# Recognition of a RelE/ParE family toxin by a minibinder

A phenylalanine on a helix near the C-terminus was the most distinctive residue of an otherwise largely polar site on the target, a type II toxin-antitoxin system RelE/ParE family toxin from Pseudomonadota. Its partner in this study was a helical minibinder of 63 residues.

Target sequence: MAGKRRHYILTETAEGDFRAAWQWSLSRWGKALTKQYFTDLHKCAESIAQNHNHCASIESIVDTVELSIYPIREHYLVYVPTSNGCIAIVALIRQTRDVPAVLDANGFLIQRQLKEIFEKLERGAIPNLKK

Starting binder sequence: SVLKEFARILRDLGKEEIAKEFLRIVKEEKVGDDFYDKAFIEALRRFGISFEEFKKMYYAELQ

Folding the sequences together gives this model.
Amino acid sequence: MAGKRRHYILTETAEGDFRAAWQWSLSRWGKALTKQYFTDLHKCAESIAQNHNHCASIESIVDTVELSIYPIREHYLVYVPTSNGCIAIVALIRQTRDVPAVLDANGFLIQRQLKEIFEKLERGAIPNLKK
Amino acid sequence: SVLKEFARILRDLGKEEIAKEFLRIVKEEKVGDDFYDKAFIEALRRFGISFEEFKKMYYAELQ
Repeated sequence: MAGKRRHYILTETAEGDFRAAWQWSLSRWGKALTKQYFTDLHKCAESIAQNHNHCASIESIVDTVELSIYPIREHYLVYVPTSNGCIAIVALIRQTRDVPAVLDANGFLIQRQLKEIFEKLERGAIPNLKK
Repeated sequence: SVLKEFARILRDLGKEEIAKEFLRIVKEEKVGDDFYDKAFIEALRRFGISFEEFKKMYYAELQ
């Protein structure tokens, strides 16, 4: 799983969300349960990327970016499709949170990082993740 | 990380003292990762800046 080609890209803040969730989960449940949990997260992200035509979406919570959301275990994966046939994961949010409020508060970071990703994809600076 | 991203944005806007307050709130109150957004908004509030005012400053800087 780790080190294999992925059909999804994490934004910088999504990487931070994953790392923070890992550390939090590790401190509460220990390594074995945390590894299982994150295996499920990564499998889910890959499945979404490979089958992205049936996912639910969040309409216009962030005015300029249409985000899709998928519930998995105790989190929501928030993502958008990219031009190279993959997805960009922009957030990992606990299901106990007020998701619209979280996305409003983080929307400026999400927009900035998606713009950077899309510009890199346009220039060919991001490796093709489908292979 | 989200924590470093929030602090960096404030510093880029010349709001170093707000960035320091944000980091102090997170550390002192042991704010969990799920609530960094709330700590960010609270730091702004302590300096008299609403989140809506912050967004205007941020987007103006982007042009």

That phenylalanine, F108, lay among the target's A105, N106, L109, Q111, R112 and Q113. The site also took in a helix bearing E12, T13, G16, D17 and A20, the strand residue R94, and the loop residues D63 and R97.

All structures and binding outcomes described here were computed, and none was measured. Each variant was made from the working design, the best one up to that point, and compared with it. The starting binder, which could not be placed on the target with confidence, was the first working design.

## 1. D12→H, F35→Y and Y59→F

Combining D12→H in the binder's first helix, F35→Y in a loop and Y59→F in its fourth helix was predicted to be deleterious. The mutations removed a negative charge, added a hydroxyl to one aromatic ring and took one from another. Neither binder had a reliable position on the target, so no contacts could explain the difference. The starting design was kept.

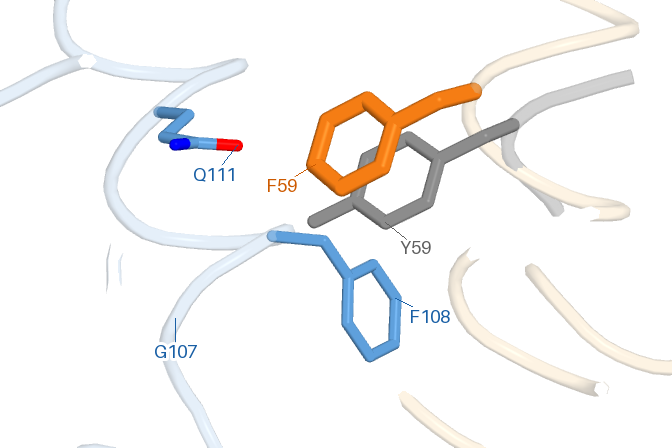
Binder mutation Y59→F is shown with the old side chain in gray, the new one in orange, and target G107, F108 and Q111 in blue. The close-ups each come from a single predicted structure, whose polar contacts are dashed; the text goes by what most predictions agree on, which may be fewer bonds.

## 2. D12→E

The single mutation D12→E was predicted to be beneficial. The binder now had a defined position, in which its E12 formed a salt bridge with target R112. Glutamate carries the same charge as aspartate on a chain one methylene longer, and that reach probably helped it meet the arginine. This variant became the working design.

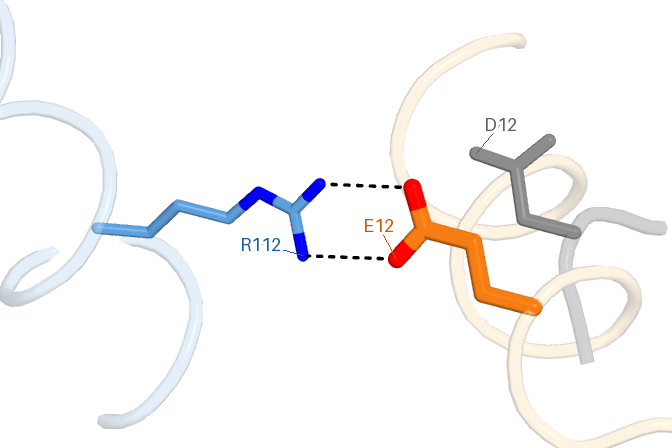
Binder mutation D12→E is shown beside target R112.

## 3. R8→E, D34→E and L62→F

With R8→E in the first helix, D34→E in the loop and L62→F in the fourth helix, the variant was expected to be a much stronger binder. Binder R8 had held a positive charge close to target R112, whereas E8 made no lasting contact. Binder E34, like the aspartate before it, rested against target A20 and shared a backbone hydrogen bond with R97. Binder F62 grazed target R112, where the leucine had had no consistent partner.

Elsewhere, binder Y59 settled against target F108, while salt bridges from binder E5 to target R112 and from binder D37 to target R97 were lost. Relief of the repulsion between arginines was a plausible source of the gain, although no mutation was isolated here. All three were carried forward.

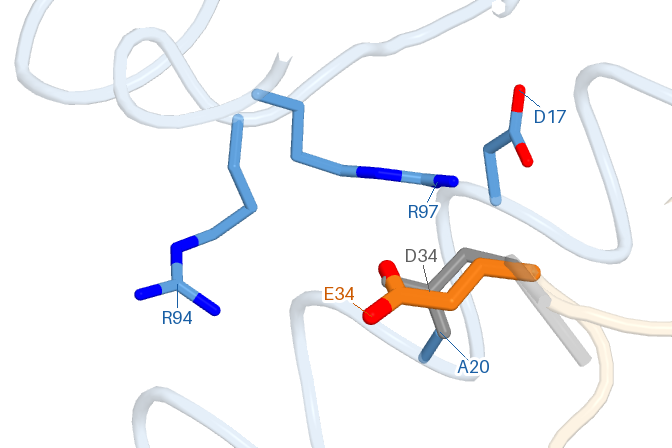
Binder mutation D34→E is shown with target D17, A20, R94 and R97.

## 4. I9→E, K38→D and Y59→R

The set I9→E, K38→D and Y59→R was predicted to be strongly deleterious. In the working design, binder I9 in the first helix had lain against target F108 and R112, and binder Y59 against target D63 and F108. Binder K38, in the third helix, had sat near the like charge of target R97.

The variant could no longer be placed reliably. Putting charges in place of two neighbours of the aromatic ring may have outweighed any relief near R97, but the three effects could not be separated. None of the mutations was kept.

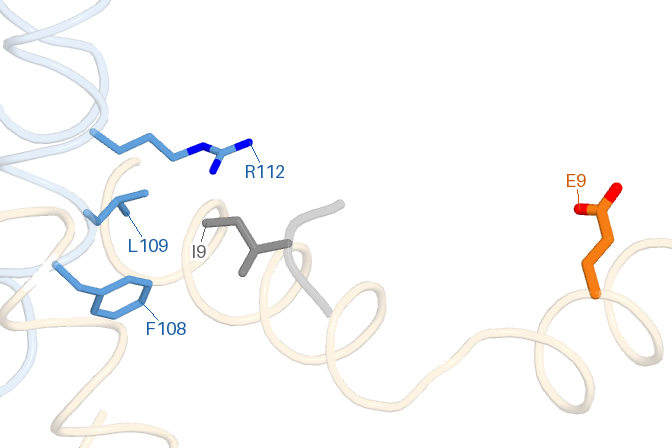
Binder mutation I9→E is shown with target F108, L109 and R112, the variant being overlaid on the earlier design's pose.

## 5. D33→H and F62→L

Pairing the loop mutation D33→H with the reversion F62→L was predicted to be beneficial. Binder D33 had touched target G16 and formed a salt bridge with R19. The histidine gave up that bridge and lay against target T13, G16 and D17, hydrogen bonding to the backbone of T13 and D17 and to the D17 side chain. Glycine leaves an open patch on a helix, which can suit a flat ring with polar edges.

The restored binder L62 only brushed target Q111, and binder F35 lost its contact with target R97. The new contacts pointed to the histidine, though the reversion may have contributed. Both mutations entered the working design.

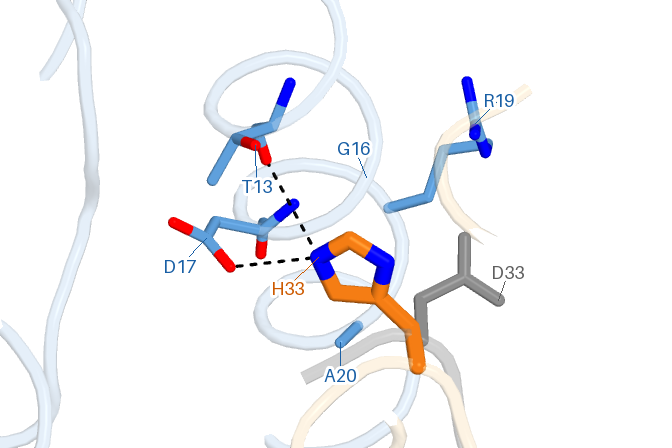
Binder mutation D33→H is shown with target T13, G16, D17, R19 and A20.

## 6. I9→F

On its own, I9→F gave a variant expected to be a far weaker binder. The isoleucine had contacted both target F108 and R112, while the phenylalanine contacted only F108. Binder D37 also exchanged its packing against target A105 and its hydrogen bond to N106 for a salt bridge with R97, and binder F35 regained contact with that arginine. These distant shifts suggested that the larger ring disturbed the seating of the whole binder. Hydrophobicity alone seemed insufficient, and I9 was retained.

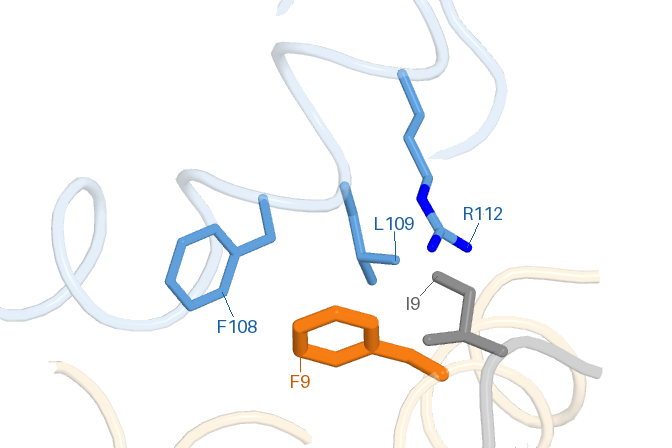
Binder mutation I9→F is shown with target F108, L109 and R112.

## 7. E8→Q

The mutation E8→Q was predicted to be neutral. Binder E8 had made only glancing contact with target R112, and the glutamine had no persistent partner. A negative charge therefore appeared unnecessary here: if position 8 contributed in variant 3, it probably did so by shedding the arginine. The working design kept E8.

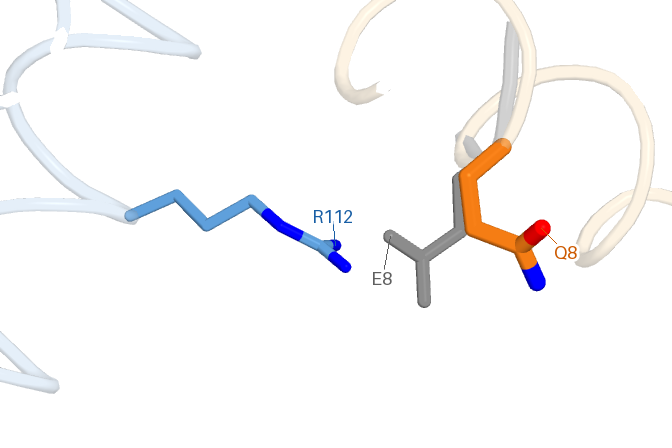
Binder mutation E8→Q is shown near target R112.

## 8. I9→S and E34→D

Together, I9→S and E34→D were predicted to be strongly deleterious. The small, polar serine scarcely reached target F108 and R112, against which the isoleucine had packed. In the working design, binder E34 touched target A20 and formed a salt bridge with R94. The aspartate instead made a salt bridge and a backbone hydrogen bond with target R97, close to the like charge of D17.

Binder H33 also lost part of its hold on target T13 and D17, and binder V2 parted from target E12. This variant alone could not apportion the loss between the two mutations, and neither was adopted.

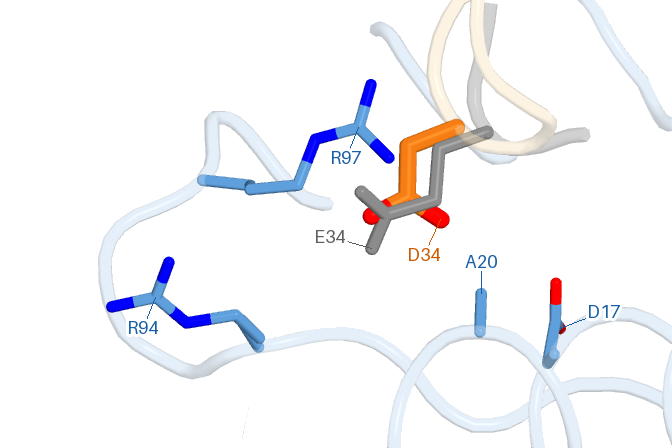
Binder mutation E34→D is shown with target D17, A20, R94 and R97.

## 9. E34→D

Made alone, E34→D was predicted to be neutral. The shorter side chain again left target A20 and R94 and approached D17, and the residue made a backbone hydrogen bond with R97. Binder H33 lost its bond to the backbone of target T13 but gained contact with A20. Since either acid was tolerated, the serine was the likely cause of the loss in variant 8. The working design was unchanged.

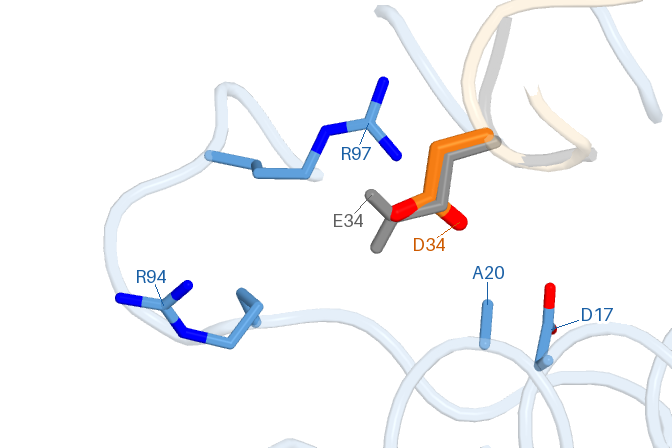
Target D17, A20, R94 and R97 are drawn around binder mutation E34→D.

## 10. H33→L

A much weaker binder was expected from H33→L. Leucine still touched target G16, but it lost the packing against T13 and D17 and all of the histidine's hydrogen bonds to them. Covering the glycine with a nonpolar group was apparently a poor substitute for engaging the polar atoms around it. The histidine stayed.

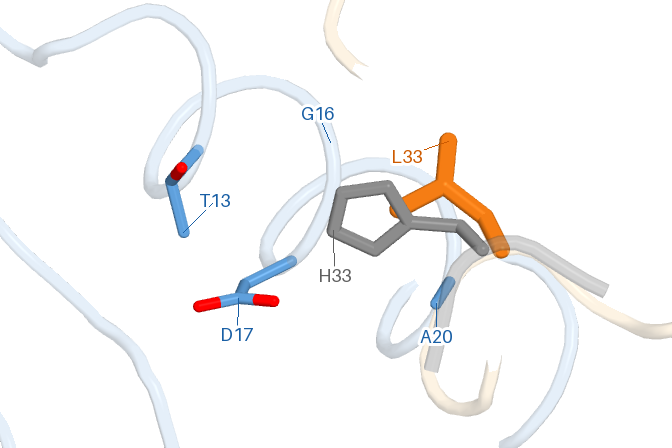
Binder mutation H33→L is shown with target T13, G16, D17 and A20.

## 11. H33→N

The mutation H33→N was predicted to be strongly deleterious. Asparagine can sometimes mimic a histidine's hydrogen bonding, yet here it kept only the contact with target G16. The salt bridge between binder K55 and target D63 also disappeared. Taken with the leucine result, this implied that the position depended on the reach and shape of the imidazole ring as well as its polarity. The variant was set aside.

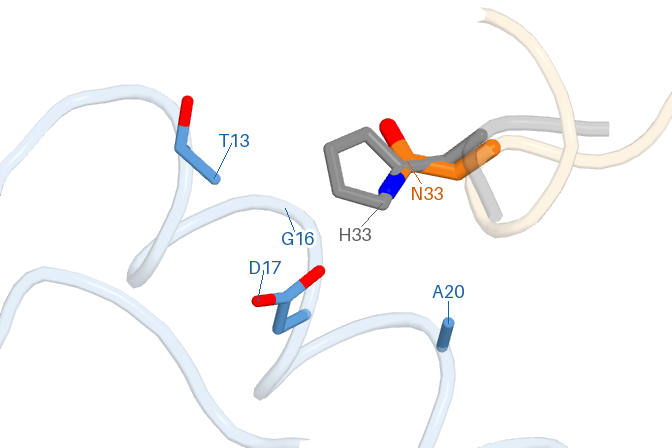
Binder mutation H33→N is shown with target T13, G16, D17 and A20.

## 12. K55→Y

The variant carrying K55→Y, in the fourth helix, was expected to be a far weaker binder. The lysine had paired with target D63. The tyrosine instead lay against target F18, F38 and H42 and hydrogen bonded to the backbone of the latter two, with the binder in a different pose. Those contacts thus belonged to another arrangement and were not additions to the existing interface. The charge pair may have helped hold the original pose, and K55 was retained.

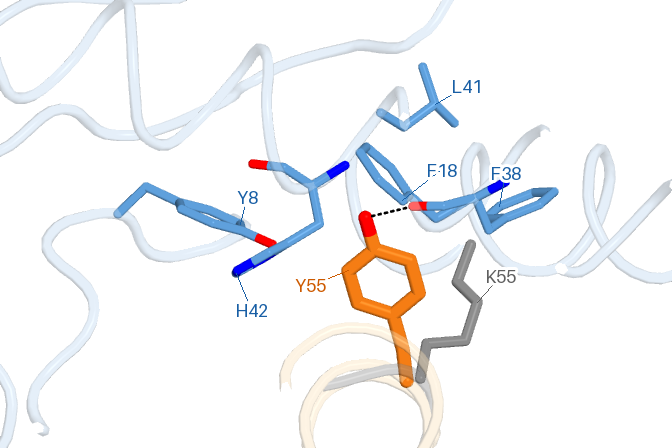
Binder mutation K55→Y is shown with target Y8, F18, F38, L41 and H42, the old binder being overlaid on the new pose.

## 13. S1→L, I9→E and D37→L

The combination of S1→L, I9→E and D37→L was predicted to be highly deleterious. Binder S1, at the N-terminus, had only skimmed target E12, while binder I9 had packed against target F108 and R112. Binder D37, in the third helix, had rested on target A105 and N106 and hydrogen bonded to the latter, which a leucine side chain cannot do.

No dependable pose emerged. The same had happened in variant 4, which cast suspicion on the shared I9→E, although that mutation was never tested alone. The working design stood.

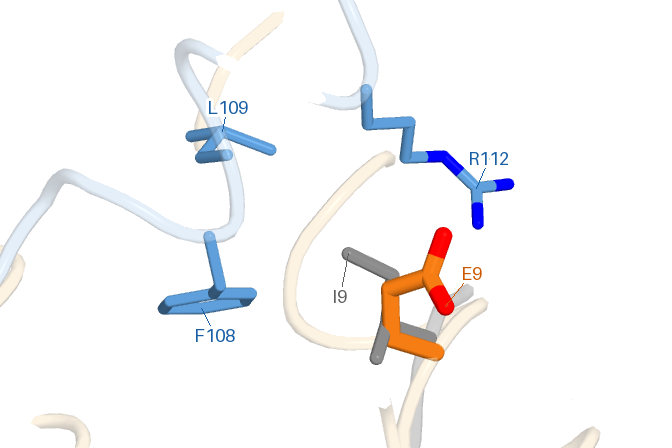
Binder mutation I9→E is shown with target F108, L109 and R112, after superposition of the variant on the earlier design's pose.

## 14. E5→D

Shortening an acid in the first helix by E5→D was predicted to be neutral. Binder E5 had contacted target E12, L109 and Q113 and hydrogen bonded to Q113, while lying near the negative charge of E116. The aspartate lost those contacts and sat near another acid, target E12. The contacts did not readily explain why this cost so little. The glutamate was kept.

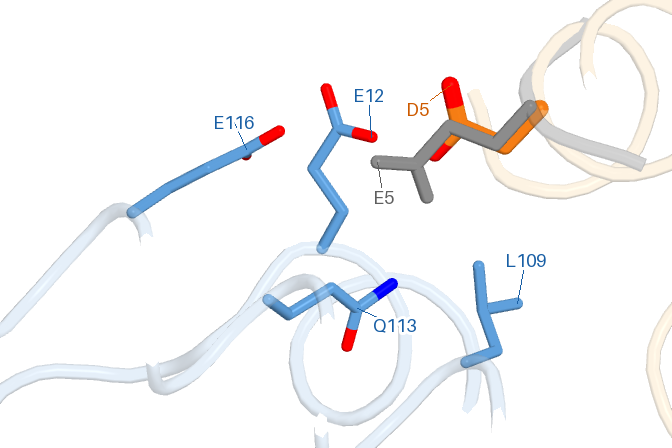
Binder mutation E5→D is shown with target E12, L109, Q113 and E116.

## 15. L3→I and I9→F

With L3→I and I9→F in the first helix, the variant was expected to be a much weaker binder. Position 3 had no stable contact with the target in either form. Binder F9 this time reached target F108, L109 and R112, but binder F6 and F40 both lost contact with F108, even as binder K55 gained it.

Loss of the R112 contact therefore could not be a general explanation for the phenylalanine's effect. Poor fit, with the bulkier ring displacing other parts of the interface, was consistent with both this result and variant 6. Neither mutation was carried forward.

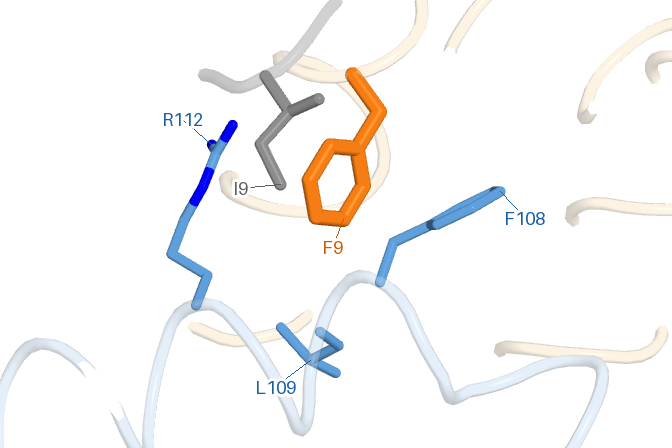
Target F108, L109 and R112 are drawn around binder mutation I9→F.

## 16. E8→D, I9→F and H33→E

The mutations E8→D, I9→F and H33→E were jointly predicted to be strongly deleterious. Binder D8 lost the glutamate's faint contact with target R112, and binder F9 touched only target F108. Binder E33 formed a salt bridge with target R19, as the original aspartate had, in place of the histidine's network. Binder D37 again turned from target N106 to R97. Both I9→F and other replacements of H33 had been costly alone, so both positions may have contributed. The variant was not adopted.

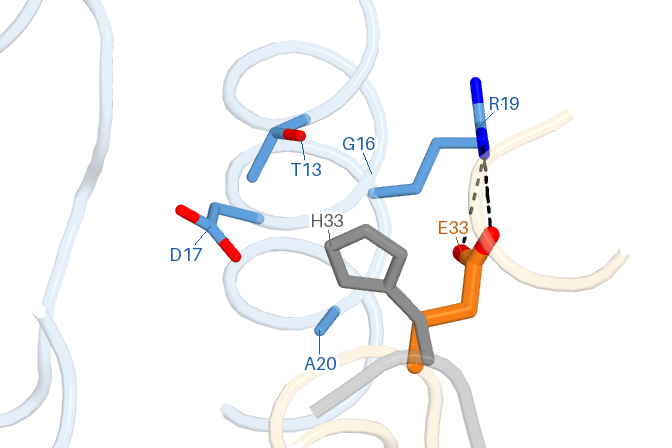
Binder mutation H33→E is shown with target T13, G16, D17, R19 and A20.

## The best design and the preferences of the site

Variant 5 was the best overall and was expected to be a far stronger binder than the starting design. It differed from the start by R8→E, D12→E, D33→H and D34→E, and its interface was predicted with confidence.

Final binder sequence: SVLKEFAEILRELGKEEIAKEFLRIVKEEKVGHEFYDKAFIEALRRFGISFEEFKKMYYAELQ

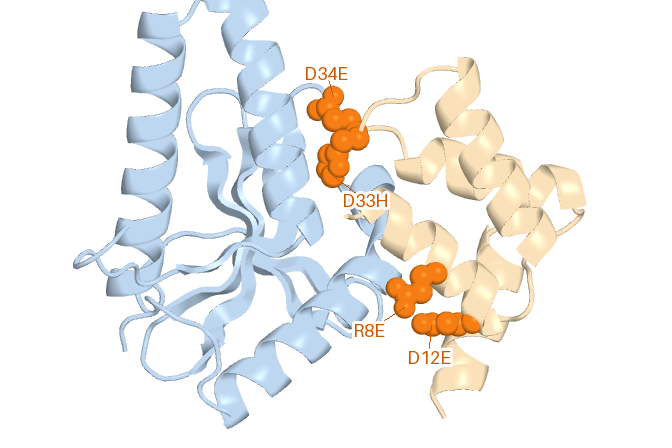
The whole final complex is shown with the target in pale blue, the binder in pale orange, and the side chains that differ from the start as orange spheres.

The predictions favored a nonpolar enclosure for target F108, built from binder F6, I9, F40, F51, F54, Y58 and Y59. Most of these were never varied, but position 9 was selective for a medium-sized hydrophobic side chain: every variant that replaced its isoleucine with a larger, smaller or charged residue fared much worse. The other anchor was histidine at binder position 33, lying over target G16 and hydrogen bonding to T13 and D17. Neither leucine nor asparagine could stand in for it.

Around these anchors, the predictions favored complementary charges, with glutamate at binder position 12 for target R112 and lysine at binder position 55 for target D63. Binder D37 added a hydrogen bond to target N106, though its value was not isolated. Binder positions 5 and 34 accepted either acid, and position 8 accepted glutamate or glutamine. The features to avoid in the binder were extra bulk or polarity at position 9, loss of the imidazole at 33, tyrosine at 55 and, probably, a positive charge at 8 beside target R112.